The target is an archaeal PIN domain-containing protein.

Target sequence: MEEILYDTNILIDLLKQNTENIKGYTTALNIVEYPKILKIKQLNIIYPTPRDYKTAITISKNLYKKGKPVPAIDIITAAIAINRKLTLLTKNIHFKYIKEVEEKLQLKLIKHSFSIKPS

Starting nanobody binder, numbered sequentially along its chain: QVQLQESGGGLVQAGGSLRLSCAVSGSGFLIPTRDWYRQAPGKQRELVASLNLDGNTNYADSVKGRFTITRDNAKNTVYLQMNSLKPEDTAVYYCHALAVSLTRPLSDEDYWGQGTQVTVSS

Predicted complex (target, then binder):
């Protein structure tokens, strides 16, 4: 079983499809952003630690060097995923920029495109 | 495993209307996109309408303004409302889901319904 960290946009989608019981992780920050996440059972809630902020600061420095600033909450989410070796599942393109400066980030980015058919 | 159940096909006269339904069931998946495809005899399967969980839609040019895709989240069901039907709309209509497995491994998976026949008489 892959250890998944769910971003807020994925949890919103899961609620839209009436999925209120799924294993995995989210952050306290995501719950602050969208408190209805608490309806989803079996989610483990991660609170950021000082180590997560240290990792996030390093990522932010590297993003500034490349001229690709990303919102702080996304950087902290990525730091949590990296430090706990979780796969981040998200629709947010900003994590692609983070992965460019931090290859350790395990990322599954959900496409928004229609017409695309896997084959 | 995701399962798709289509209904609502049939025979209708040109100018008439039909509504197709596709109920989805299964657990351990995110289904970001649900589509309707159709295949007429001797032709390739073509995309008719697409709907994502954000509510964005896309339509084939041949059906724009006549067909509408919608979703009922409570029933996990998508609908294709087909108005002003033409004989050229005659085809087997397939429900399709692009699903992401959440249990393992994280992978994109295509699921297809069995199809429902729509026949439009002139």
């Amino acid at each position: 079983m892959e250890e998944i960290l769910y971003d807020t946009n994925i949890l919103i989608d899961l609620l839209k499809q009436n999925t209120e019981n799924i294993k995995g992780y989210t952050t306290a920050l995501n719950i602050v952003e969208y408190p209805k996440i608490l309806k989803i059972k079996q989610l483990n809630i991660i609170y950021p630690t000082p180590r997560d902020y240290k990792t996030a600061i390093t990522i932010s420095k590297n993003l500034y060097k490349k001229g690709k600033p990303v919102p702080a909450i996304d950087i902290i989410t990525a730091a949590i995923a990296i430090n706990r070796k979780l796969t981040l599942l998200t629709k947010n393109i900003h994590f692609k920029y983070i992965k460019e400066v931090e290859e350790k980030l395990q990322l599954k980015l959900i496409k928004h495109s229609f017409s695309i058919k896997p084959s | 495993q995701v399962q798709l159940q289509e209904s609502g096909g049939g025979l209708v006269q040109a100018g008439g209307s039909l509504r197709l339904s596709c109920a989805v069931s299964g657990s351990g998946f995110l289904i970001p996109t649900r589509d309707w495809y159709r295949q007429a005899p001797g032709k390739q399967r073509e995309l008719v309408a697409s709907l994502n969980l954000d509510g964005n839609t896309n339509y084939a040019d041949s059906v724009k303004g006549r067909f509408t895709i919608t979703r009922d989240n409570a029933k996990n069901t998508v609908y294709l409302q087909m108005n002003s039907l033409k004989p050229e709309d005659t085809a087997v209509y397939y429900c399709h889901a692009l699903a992401v497995s959440l249990t393992r491994p994280l992978s994109d998976e295509d699921y297809w319904g069995q199809g429902t026949q729509v026949t439009v008489s002139s």

All structures and binding effects described here are computed predictions, and none were measured.

In the binder's CDR3, L102 packs against target Y6 and I22, and D108 forms a salt bridge with target K108. Would L102A+D108N be preferred over the starting design?

Prediction: No, the starting design binds far better. The variant has no reliable pose. Shrinking a hydrophobic side chain and neutralising a paired charge could each be responsible.

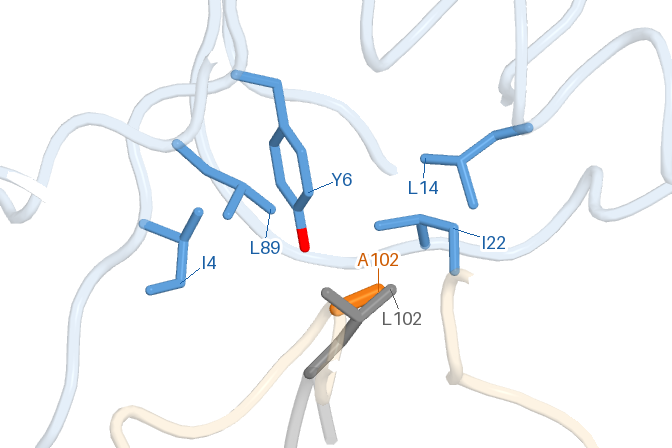
L102A near target Y6, L14 and I22, with the old side chain gray, the new one orange and target residues blue. Each close-up shows one of several predicted models, with close polar atoms joined by dashes; the text counts only contacts that most of the models share.

In CDR2, S50 touches target F114, while L53 lies against target D13 and K16 and hydrogen-bonds to K16 through the backbone. Would you expect S50K+L53F to destabilise the complex?

Prediction: Yes, the complex is likely much less stable. No convincing pose emerges, perhaps because one or both larger side chains crowd the interface.

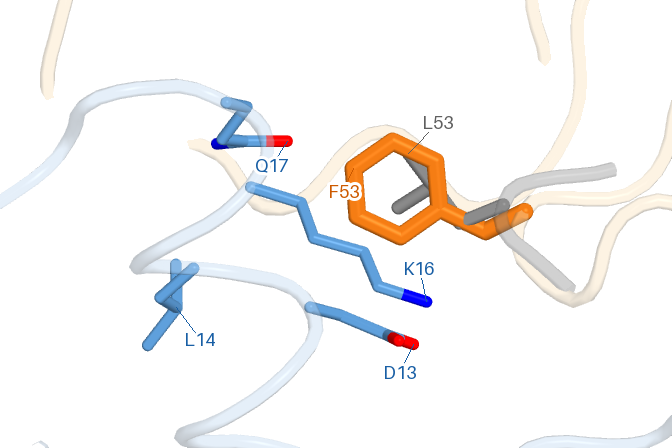
L53F near target D13, K16 and Q17.

Binder N56, in CDR2, touches target F114, and L102 meets target Y6 and I22. Should N56L+L102E be avoided?

Prediction: Yes, binding drops sharply, with no dependable pose. Placing a carboxylate in a hydrophobic patch is a plausible cause, although N56L may contribute.

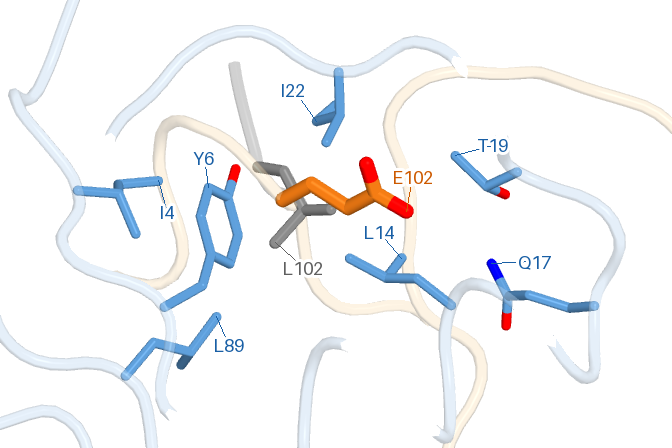
L102E laid onto the starting design's pose, near target Y6, L14 and I22.

P32, in CDR1, rests on target I110. What would you expect from P32L?

Prediction: Expect stronger binding, and this becomes the working design. L32 still meets target I110. Binder T33 and D35 gain hydrogen bonds to target S115, and D54 gains one to target H112 while moving away from the like-charged D13. Binder L53 loses its bond to target K16, and V100 loosens from target I110. Replacing the rigid proline may let the binder settle more favorably.

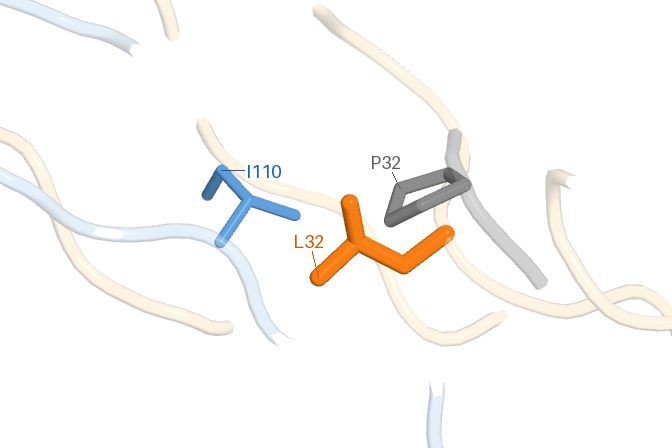
P32L beside target I110.

D54, in CDR2, pairs with target K91 and hydrogen-bonds to H112. L106, in CDR3, packs against target E2, I4, T87 and K108, with a backbone hydrogen bond to E2. What happens to binding with D54E+L106Y?

Prediction: Binding decreases greatly, and the pose becomes uncertain. The longer acid may misalign its polar contacts, or tyrosine may be too bulky for leucine's place.

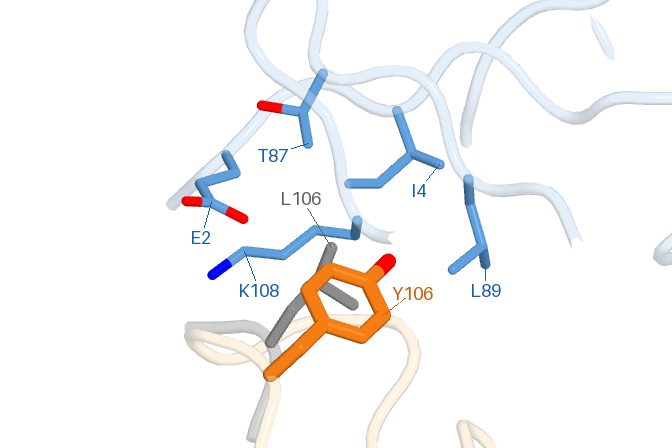
L106Y near target E2, I4, T87 and K108.

I31, in CDR1, makes a backbone hydrogen bond to target Q17, and H96, in CDR3, grazes target S115. Would I31N+H96L be preferred over the working design?

Prediction: No, the working design binds far better. Both contacts survive, but binder T33, L47 and L102 lose their contacts with target S115, I116 and Y6, respectively. This suggests an indirect shift in how the binder sits.

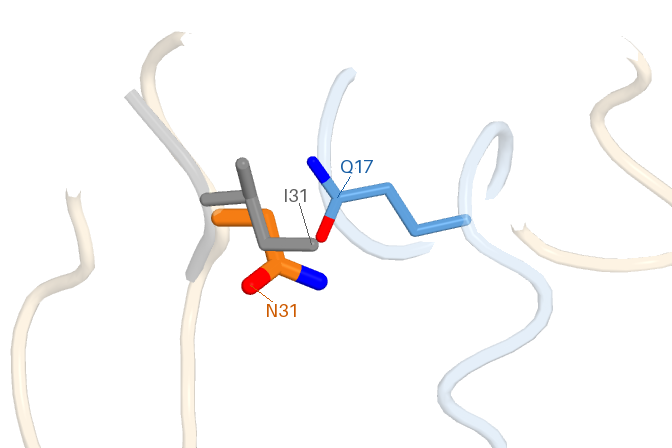
I31N beside target Q17.

N52, in CDR2, lies against target F114, while V100, in CDR3, only brushes target K108 and I110. Would you expect N52D+V100L to destabilise the complex?

Prediction: No, the complex is likely stabilised, and both mutations join the working design. D52 stays on target F114, and L100 packs against target L89 and K108. Leucine's extra reach may fill a gap, though N52D could also help. The gain comes despite binder T33 and D35 losing their hydrogen bonds to target S115.

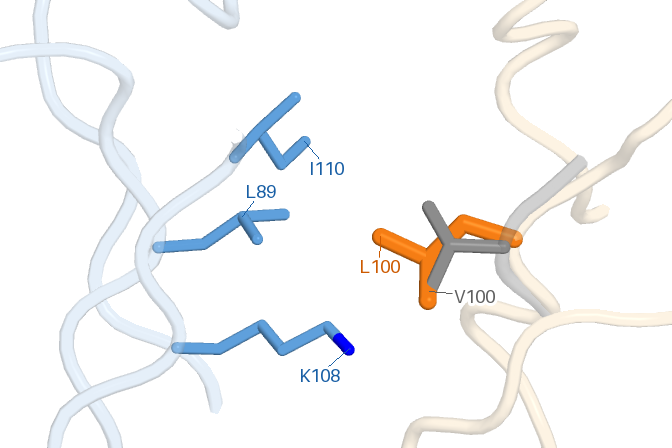
V100L near target L89, K108 and I110.

Binder S50 contacts target F114, and L100 contacts target L89 and K108. Should S50T+L100Y be avoided?

Prediction: Yes, binding drops. Both new residues keep the same partners, so the contacts do not explain the loss.

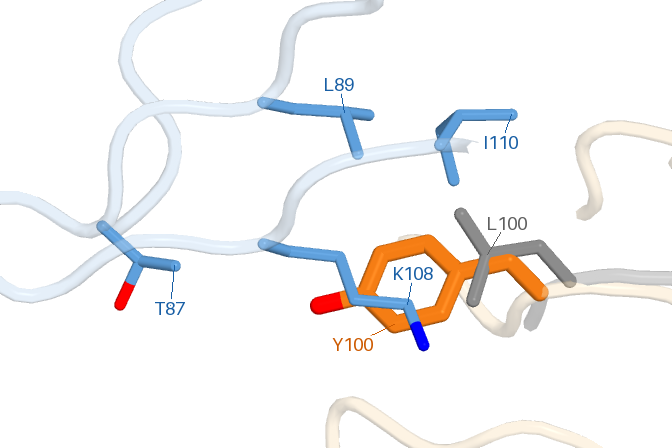
L100Y near target T87, L89 and K108.

Binder S50 and D52 both sit against target F114. What would you expect from S50P+D52F?

Prediction: Expect much weaker binding. F52 packs against target S113 and F114, but P50 makes no lasting contact. Binder D54 loses its salt bridge to target K91, L32 leaves target I110, and L100 leaves target K108. Proline or the bulky ring may distort CDR2 and shift the interface.

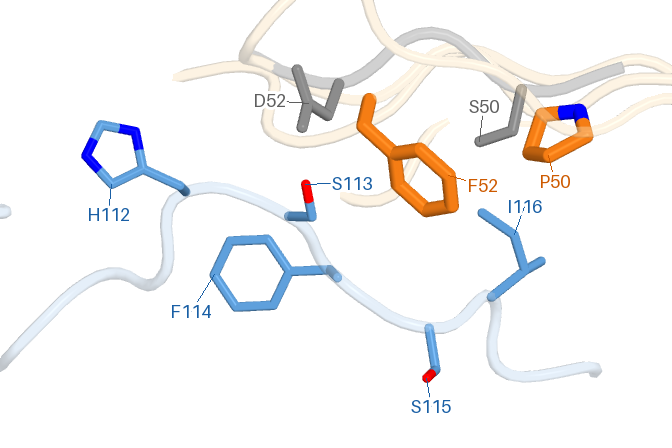
S50P+D52F near target S113, F114 and S115.

L30, in CDR1, nestles against target I10, D13 and L14, and D110, in CDR3, forms a salt bridge with target K117. What happens to binding with L30E+D110N?

Prediction: Binding decreases steeply, leaving no reliable pose. Glutamate would put a negative charge among hydrophobic residues and beside target D13, a likely penalty, though the mutations are not tested separately.

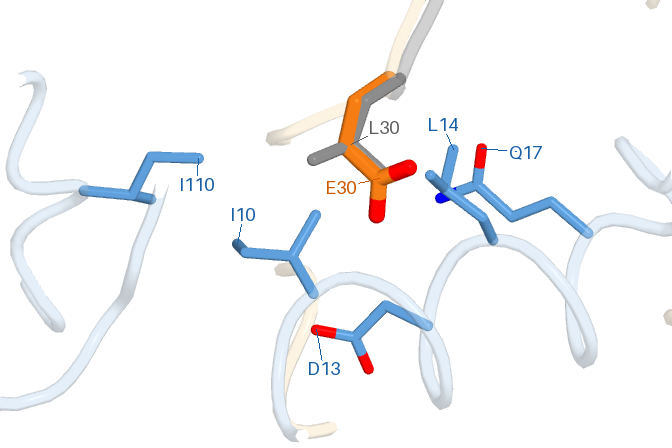
L30E laid onto the working design's pose, near target I10, D13 and L14.

Binder D52 touches target F114, and L102 now packs against target I4, Y6 and L14. Would D52V+L102F be preferred over the working design?

Prediction: No, the working design binds far better. V52 only skims target S113 and F114, while F102 trades target I4 for L89. Binder N73 gains a hydrogen bond to the target K16 backbone, but D54 loses its salt bridge to target K91, and L100 leaves target K108. Hydrophobicity alone seems insufficient, so shape probably matters too.

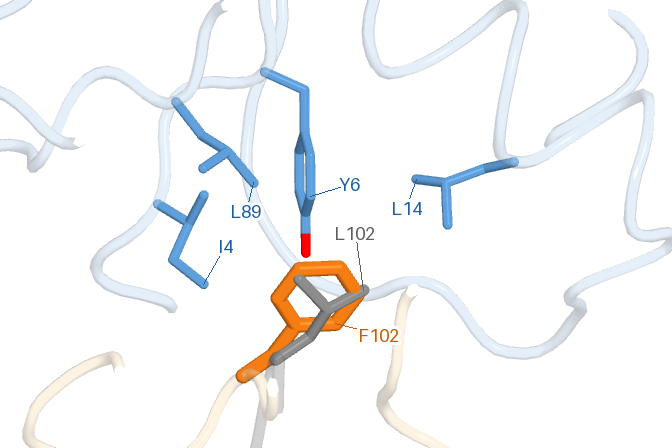
L102F among target I4, Y6, L14 and L89.

Binder S50 meets target F114, and L53 meets target D13. Would you expect S50M+L53K to destabilise the complex?

Prediction: Yes, the complex is likely destabilised. K53 ends up against target K91 instead of pairing with D13, so charge repulsion may contribute. M50 stays on target F114, which binder L32 and T33 now reach and N58 leaves. Binder L100 also loses target K108.

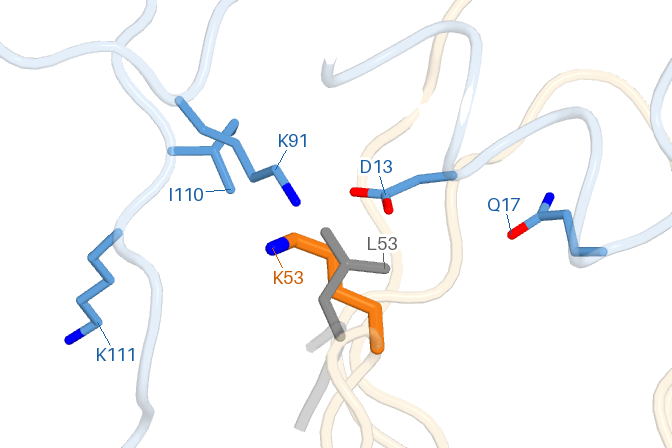
L53K near target D13 and K91.

Binder L53 packs against target D13, and D110 pairs with target K117. Should L53I+D110H be avoided?

Prediction: No, it boosts binding, and both mutations enter the working design. I53 touches target D13 and K91, plausibly fitting between them without adding charge. H110 gives up the salt bridge and packs against target I116. That bridge therefore appears dispensable, which points toward L30E as the larger problem in L30E+D110N.

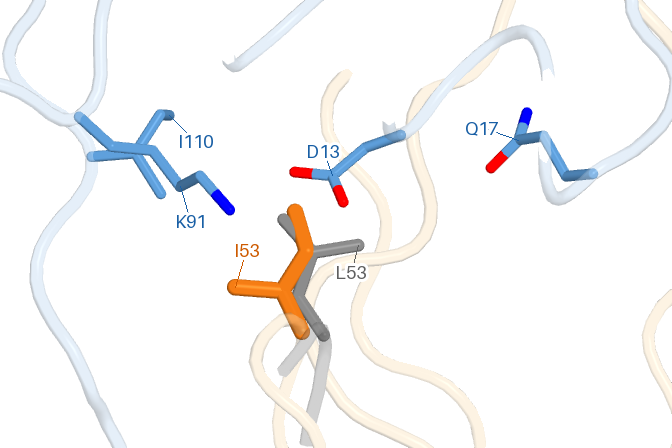
L53I near target D13 and K91.

N58, in CDR2, contacts target F114, and P105, in CDR3, grazes target E2. What would you expect from N58G+P105G?

Prediction: Expect stronger binding, and the working design takes both mutations. G58 and G105 only brush target I116 and E2, respectively, and binder F29 loses its backbone hydrogen bond to target Q17. The contacts do not account for the gain, though glycine might relieve backbone strain.

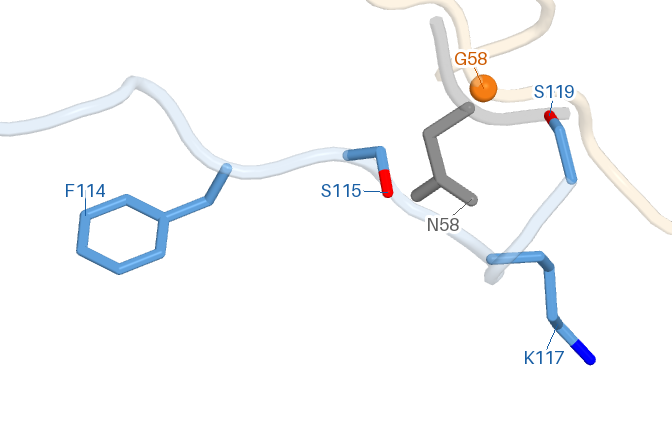
N58G near target F114, S115 and K117.

S107, in CDR3, has no persistent contact with the target. What happens to binding with S107R?

Prediction: Binding stays about the same, so the working design keeps serine. R107 finds no steady partner either and probably faces solvent.

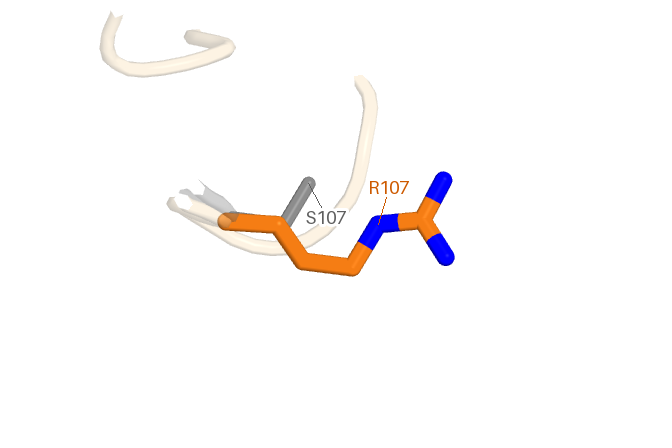
S107R, with no target residue close enough to draw.

The best design carries P32L+N52D+L53I+N58G+V100L+P105G+D110H. It is predicted to bind far better than the starting design, with a confidently modelled interface.

Its sequence: QVQLQESGGGLVQAGGSLRLSCAVSGSGFLILTRDWYRQAPGKQRELVASLDIDGNTGYADSVKGRFTITRDNAKNTVYLQMNSLKPEDTAVYYCHALALSLTRGLSDEHYWGQGTQVTVSS

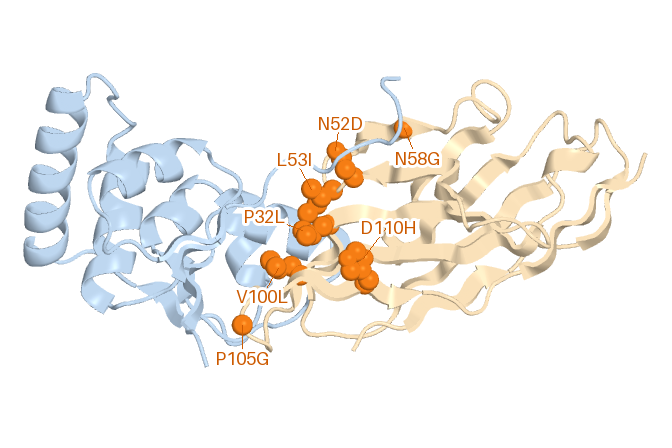
The final complex, with the target pale blue, the binder pale orange and side chains that differ from the start as orange spheres.

For this target, the predictions favor medium-sized aliphatic side chains. Binder L30 covers target I10, D13 and L14, L32 meets target I110, and I53 rests on target D13. In CDR3, L100 packs against target L89, L102 against target Y6 and L14, and L106 against target I4 and K108.

Polar contacts complete the modelled interface. Binder D54 pairs with target K91 and hydrogen-bonds to H112, despite lying near target D13. The I31 backbone bonds to target Q17, and framework residues N73 and N76 engage target K16, Q17 and N18.

The predictions favor keeping serine at binder position 50 and aspartate at 52 and 54, and they accommodate glycine at 58 and 105. They disfavor acids at 30 or 102, alanine at 102, lysine at 53, and aromatic rings at 52, 53, 100, 102 or 106. Each of those warnings comes from a paired mutation, and P32L is the only improvement traced to a single change.